Client: How can a nanobody grip a helical surface that mixes tyrosine rings and aliphatic side chains with small polar groups and a charged lysine? That is the problem this site on Rhabditomorpha profilin poses.

The target sequence is: MSGWDAYINTITGASPAIKRAAIVDGTSGAVWARTQDANTFSATEAELKKFVSLFDNLSDVPAQGADLEDVHYIVPRTEENLIFGKKDKSGFFAAKTKSAVLIAVYEGENQVSAQVRASVEKLAKYLESIGY

The starting nanobody is: EVQLVESGGGLVQPGGSLRLSCAASDYPLSRYNMGWYRQAPGKGREFVAAINILGTTKYADSVKGRFTISRDNSKNTVYLQMNSLRAEDTAVYYCAARSPSYKTYQYWGQGTQVTVSS

Folding the sequences together gives this model.
């Protein structure tokens, strides 16, 4: 298990609502770690390269939405270094650090989404504090 | 190297409470997953509670509902609040730290004695 896999376990362990997660290179979208086995995060590197590029122009993202794992999400709004998408009763949060993008895919509404956001932001801040 | 110092142990009657503290002065504990372990005479070291860098907690079944682990990053301190103490909680309690990327604890304190006796 790579050291990056431990961070995947950290974020999925923060809430049972977090079903899949990944940490990817902030420029290329290359996968550093992801959930595997029964809950494989299945986005391709081509899809992830497109996805991480959304952070280059956050104001445009709500108009076009975002795709992960061949699923299209509506993006209601963005914030600095944060994109969140919705589809039905599920969604994602993606936070950009200096080097990486941390992605968590979850199921649940309102209070669940707030808890997931808090967990993603805390881990992103931690990764920045250690140089990523 | 992280140096951990436990405090707050002592003698207490059954049903009583103690709060253990674990502090370090030279390194931010906020960067570590923290745990409490205990060891009774003649027994192996046993997991009690853990808190990770996100604040997610885990507890041994034997202490759930009675013990609470918490952390105060501004004081660089981790706490174990122990309520409804029982004779079987008598042990030396150890604070431990590990980087989130490690499976095993890297740093251990010297321990603080907790004795629950009438």
């Amino acid at each position: 298990m790579s050291g990056w896999d431990a961070y995947i376990n950290t974020i999925t362990g923060a809430s049972p609502a977090i079903k899949r997660a990944a940490i990817v290179d902030g420029t290329s979208g290359a996968v550093w770690a992801r959930t595997q086995d029964a809950n494989t995060f299945s986005a391709t590197e081509a899809e992830l390269k497109k996805f991480v590029s959304l952070f280059d122009n956050l104001s445009d993202v709500p108009a076009q939405g975002a795709d992960l794992e061949d699923v299209h999400y509506i993006v209601p709004r963005t914030e600095e270094n944060l994109i969140f998408g919705k589809k039905d009763k599920s969604g994602f949060f993606a936070a950009k650090t200096k080097s990486a993008v941390l992605i968590a895919v979850y199921e649940g509404e309102n209070q669940v989404s707030a808890q997931v956001r808090a967990s993603v932001e805390k881990l992103a801040k931690y990764l920045e504090s250690i140089g990523y | 190297e992280v140096q951990l110092v436990e405090s707050g142990g002592g003698l207490v009657q059954p049903g009583g409470s103690l709060r253990l503290s674990c502090a370090a002065s030279d390194y931010p504990l906020s960067r570590y997953n923290m745990g409490w372990y205990r060891q009774a005479p003649g027994k192996g070291r046993e997991f009690v509670a853990a808190i990770n860098i996100l604040g997610t907690t885990k507890y041994a079944d034997s202490v759930k509902g009675r013990f609470t682990i918490s952390r105060d990053n501004s004081k660089n301190t981790v706490y174990l609040q122990m309520n409804s103490l029982r004779a079987e909680d008598t042990a030396v309690y150890y604070c431990a730290a590990r980087s989130p990327s490690y499976k095993t604890y890297q740093y251990w304190g010297q321990g603080t004695q907790v004795t629950v006796s009438s």

Consultant: Every structure and outcome here is a computed prediction, with no assay behind it. Numbering runs sequentially along each chain, not by an antibody scheme.

In the binder's CDR1, R31 lies against target Y126, makes a backbone hydrogen bond to it, and also bonds to the backbone of target S129. In CDR2, I53 meets target Y126, while L54 nestles among target T10, I11, K122 and L123. In CDR3, P100 rests on target Y7 and Y126, S101 on target G3, and K103 on target M1. Each mutant is compared with the template, meaning the best design so far.

Client: What does S30I/L54R do?

Consultant: It makes binding far less likely, by the model. Binder S30 only grazes target Y126, but L54 occupies a largely nonpolar patch, and the mutant has no reliable placement. Arginine there plausibly brings too much length and a positive charge beside target K122, though S30I may contribute.

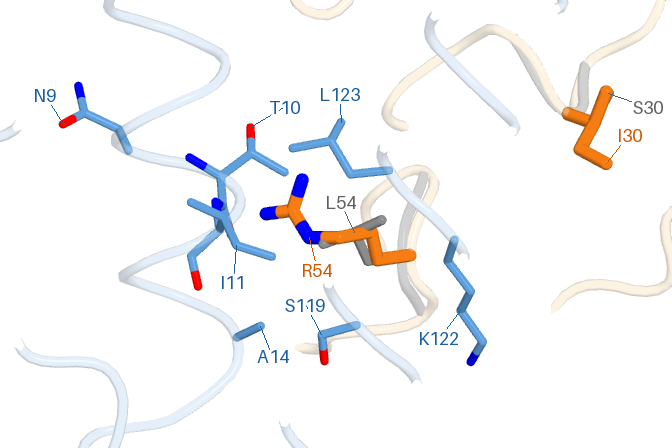
S30I/L54R on the template's pose near target T10, I11, K122 and L123, with old side chains gray, new ones orange and target residues blue. Only one of the repeated predictions is pictured each time, with dashes for its possible hydrogen bonds; the text goes by what most predictions agree on, which may be fewer bonds.

Client: And G55D/R98K?

Consultant: This mutant is more likely to bind, by the model, and becomes the template. In CDR2, G55 has no lasting contact, whereas D55 forms a salt bridge with target K122. Neither arginine nor lysine at CDR3 position 98 engages the target steadily. The new charge pair is the natural explanation, although the two mutations are not separated.

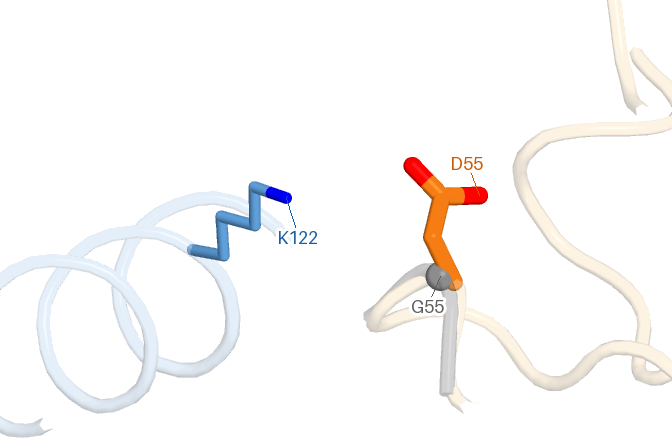
G55D with target K122.

Client: How about I53M/S101W?

Consultant: The model finds it far less likely to bind. In the template, I53 leans on target Y126 and S101 on target G3; the mutant cannot be placed with confidence. Tryptophan may crowd the helix around G3, and flexible methionine may support the tyrosine less well than branched isoleucine.

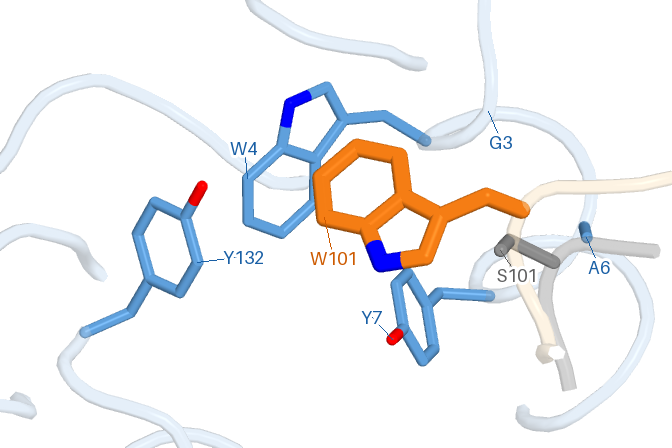
S101W with target G3, W4, A6, Y7 and Y132.

Client: What comes of S99T/K103E, both in CDR3?

Consultant: Binding becomes more likely in the model, so both mutations join the template. S99 has no steady contact, while T99, with its extra methyl group, brushes target Y7 and Y126. By this stage K103 has no stable contact, and E103 makes none either. Such small contact changes do not clearly explain the gain.

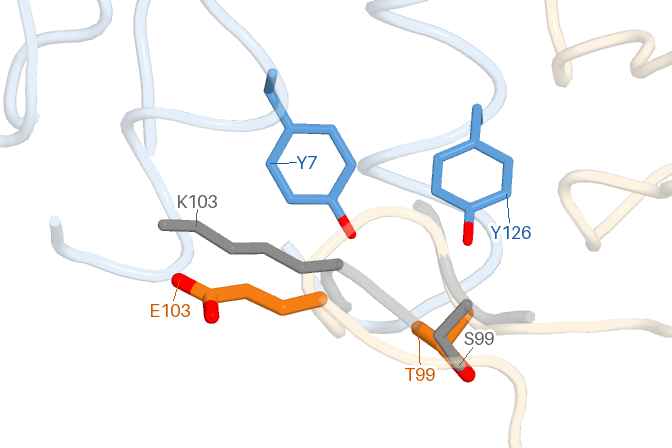
S99T/K103E with target Y7 and Y126.

Client: Suppose the change is L54S/T99P.

Consultant: Then predicted binding is far less likely, and no trustworthy arrangement emerges. Serine is probably too small and polar to replace leucine against target T10, I11, K122 and L123. Proline, replacing a threonine that just reaches the tyrosines, could also bend CDR3. Either might be responsible.

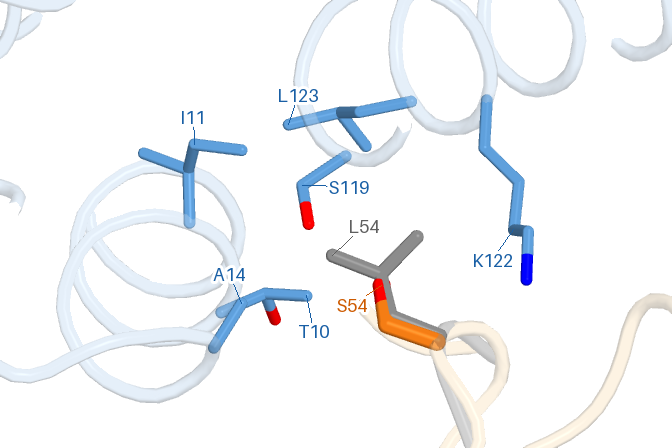
L54S on the template's pose, with target T10, I11, K122 and L123.

Client: What about T99S/P100I?

Consultant: It is less likely to bind, by the model. I100 keeps proline's contacts with target Y7 and Y126 and adds A6, and binder R31 gains target I130. However, position 99 loses its light touch on the tyrosines, and binder S101 leaves target G3. Proline's rigid ring may shape the loop in a way that extra contacts cannot replace.

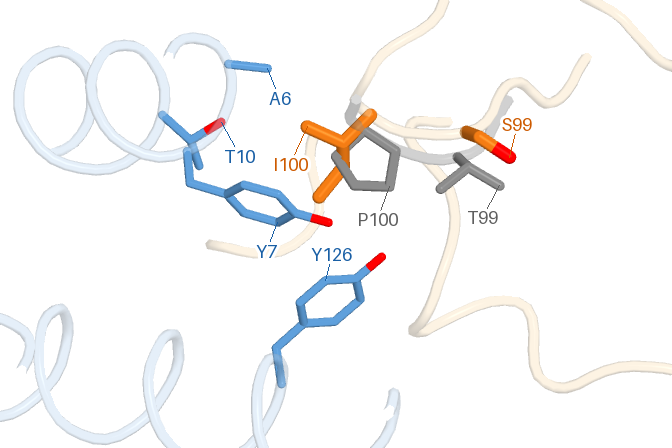
T99S/P100I with target A6, Y7, T10 and Y126.

Client: How does R31D/T99I/P100L fare?

Consultant: By the model, it is far less likely to bind. D31 only skims target Y126, giving up arginine's packing and its hydrogen bonds to Y126 and S129. I99 grazes Y126 alone. L100 touches target Y7, T10 and Y126 and makes a backbone hydrogen bond to Y126, apparently without compensating. A short carboxylate at binder position 31 is probably a poor cover for an aromatic ring.

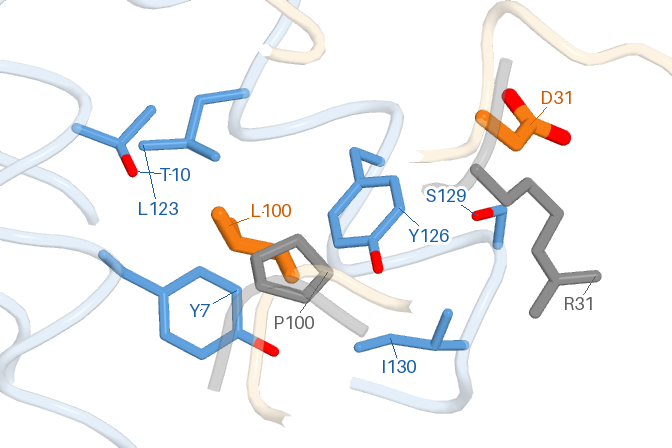
R31D and P100L with target Y7, T10, Y126 and S129.

Client: And R31W/N52L?

Consultant: The predicted chance of binding falls steeply. The template's R31 holds target Y126 and S129, and N52 in CDR2 lightly touches target T10, but the mutant has no dependable pose to compare. Tryptophan may be too bulky, or leucine may disturb CDR2; the contacts cannot say.

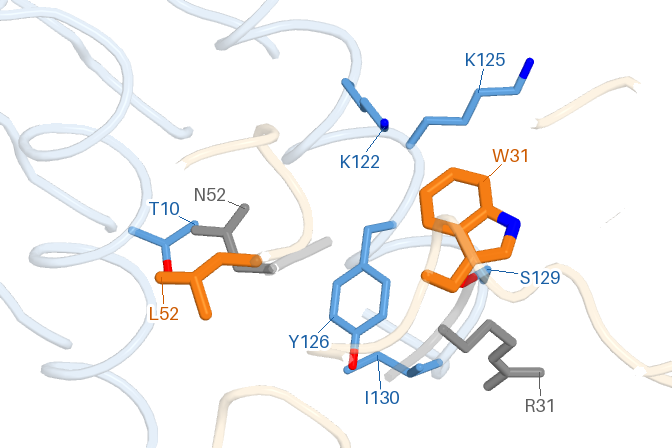
R31W/N52L with target T10, K122, Y126 and S129.

Client: What happens with N52G/T99Q/S101N?

Consultant: The model rates it far less likely to bind. G52 loses the faint contact with target T10, and Q99 loses those with the tyrosines. S101 sits against target G3 and Y7 in this template, whereas N101 merely brushes G3, A6 and Y7. All three positions loosen, and the losses may add up.

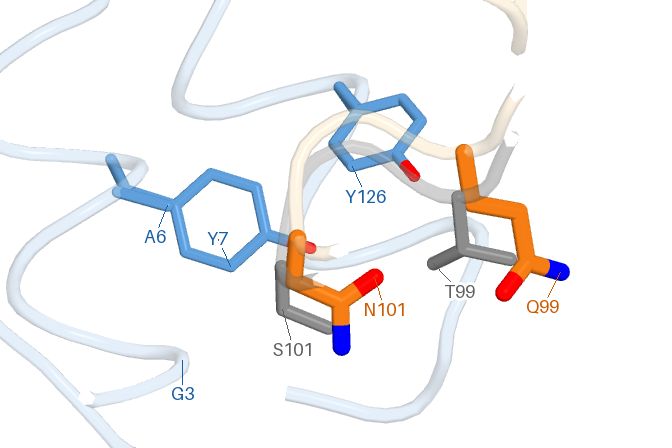
T99Q and S101N with target G3, A6, Y7 and Y126.

Client: What does D55P/T99I give?

Consultant: A design far less likely to bind, by the model, with no convincing placement. Proline cannot make aspartate's salt bridge to target K122, and it constrains the CDR2 backbone. Isoleucine removes threonine's hydroxyl near target Y7 and Y126, so it may share the blame.

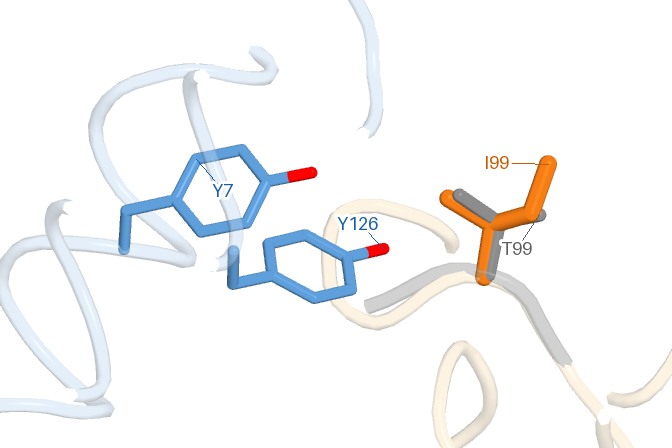
T99I on the template's pose, with target Y7 and Y126.

Client: And D55G/T99S, which restores two starting residues?

Consultant: Binding is far less likely in the prediction, and the pose becomes uncertain. The mutant lacks both the carboxylate that pairs with target K122 and the threonine that grazes the tyrosines. That fits a useful role for D55, T99 or both. Still, the starting design finds a pose with G55 and S99, so lost contacts are not the whole explanation.

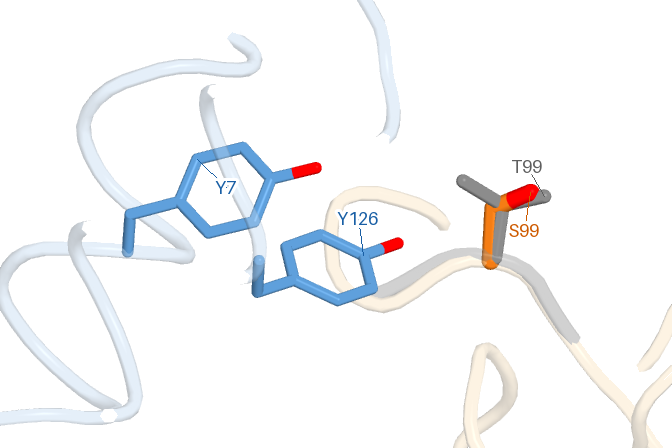
T99S on the template's pose, with target Y7 and Y126.

Client: How about I53L/P100Q/S101W?

Consultant: This one is far less likely to bind, according to the model, and it sits differently on the target. Position 53 moves from target Y126 to Y7. Q100 trades proline's tyrosine contacts for packing and a hydrogen bond with target T10. W101 leaves G3 and spreads over target Y7, T10, K122, L123 and Y126. It may be competing for the patch that binder L54 normally fills.

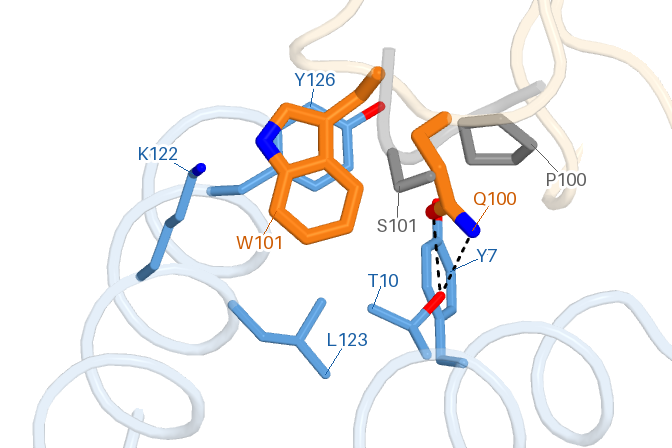
P100Q and S101W, with the template laid onto the mutant's pose, near target Y7, T10, K122, L123 and Y126.

Client: What is the effect of L54I/T56N in CDR2?

Consultant: The modelled likelihood of binding is about unchanged, and the template stays. I54 keeps target T10, K122 and L123 but misses I11. N56 rests on target A14, where T56 only skims G13 and A14. Elsewhere, binder R31 shifts its packing from target Y126 to I130, and S101 loses target G3. Position 54 seems to tolerate a similar hydrophobe, unless N56 is offsetting a cost.

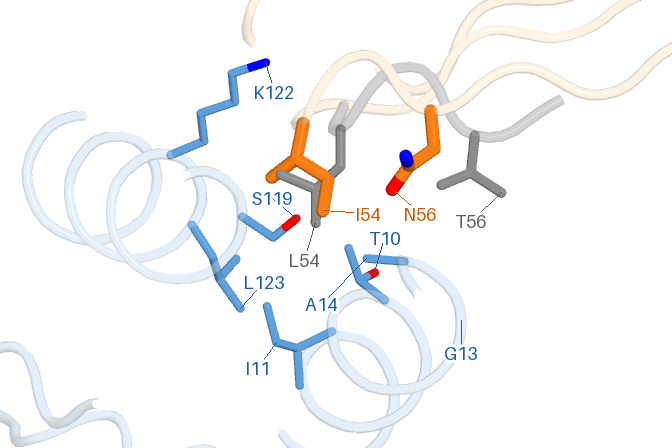
L54I/T56N with target T10, I11, G13, A14, K122 and L123.

Client: And R31Y/L54D?

Consultant: The model makes it far less likely to bind and gives it no reliable pose. The mutations replace the arginine against target Y126 and the leucine against target I11 and L123. Burying a carboxylate in that nonpolar patch should be costly, although this pair alone cannot separate the two effects.

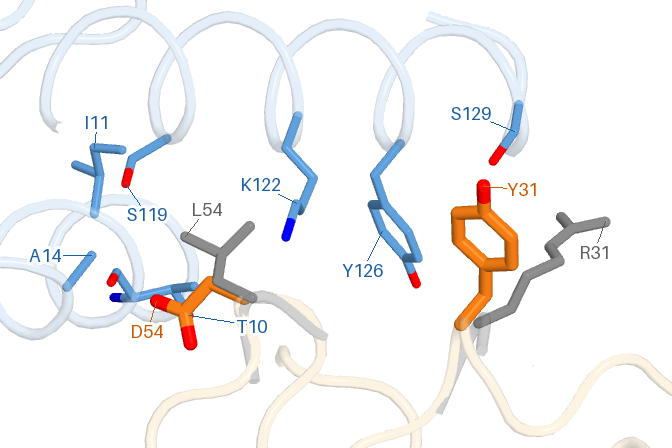
R31Y/L54D on the template's pose, with target T10, I11, K122, Y126 and S129.

Client: What about R31Y/M34V/S101V?

Consultant: It is more likely to bind, by the model, and all three mutations enter the template. Y31 keeps the packing and backbone hydrogen bond with target Y126 but gives up the bond to S129. V101 meets target G3 and Y7 as serine does, with a more nonpolar surface that may suit them. Position 34 in CDR1 has no steady contact before or after. No single mutation can take the credit, but the tolerance of Y31 here points to L54D as the main trouble in the previous mutant.

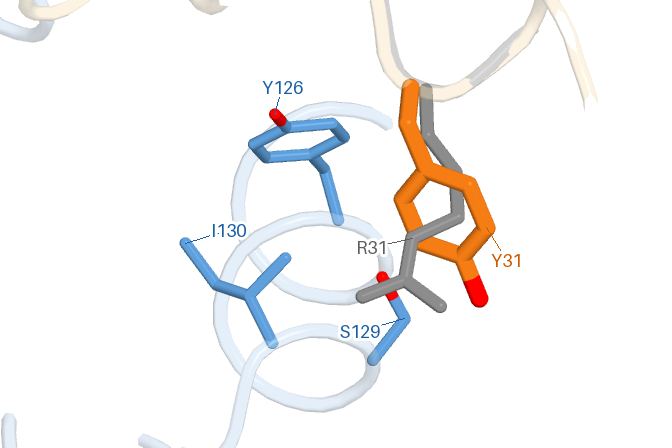
R31Y with target Y126, S129 and I130.

Client: Which design is best overall?

Consultant: The one carrying R31Y/M34V/G55D/R98K/S99T/S101V/K103E. By the model, it is far more likely to bind than the start, with moderate confidence in its predicted interface.

Its sequence is: EVQLVESGGGLVQPGGSLRLSCAASDYPLSYYNVGWYRQAPGKGREFVAAINILDTTKYADSVKGRFTISRDNSKNTVYLQMNSLRAEDTAVYYCAAKTPVYETYQYWGQGTQVTVSS

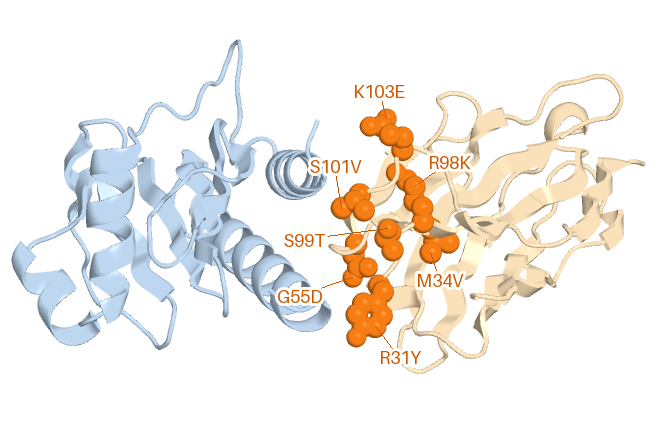
The final complex, with the target pale blue, the binder pale orange and side chains that differ from the start as orange spheres.

Client: So what does this target want from a binder?

Consultant: The predictions favor nonpolar cover for its helices, with an acidic partner for its lysine. Binder Y31, I53 and P100 gather around target Y126, with I53 also reaching T10 and P100 reaching Y7. Position 31 suits tyrosine or arginine, which lie against Y126 while keeping the backbone hydrogen bond. Position 54 suits leucine, or perhaps isoleucine, in the patch formed by target T10, I11, K122 and L123. Beside it, aspartate at 55 pairs with K122. In CDR3, the favored residues are compact: threonine at 99, proline at 100, and valine or serine at 101 against target G3 and Y7.

The predictions disfavor designs with charged or small polar residues at 54, aspartate or tryptophan at 31, tryptophan at 101, or replacements for N52, I53, D55 or P100. Because every mutation comes with others, each of these preferences is an inference.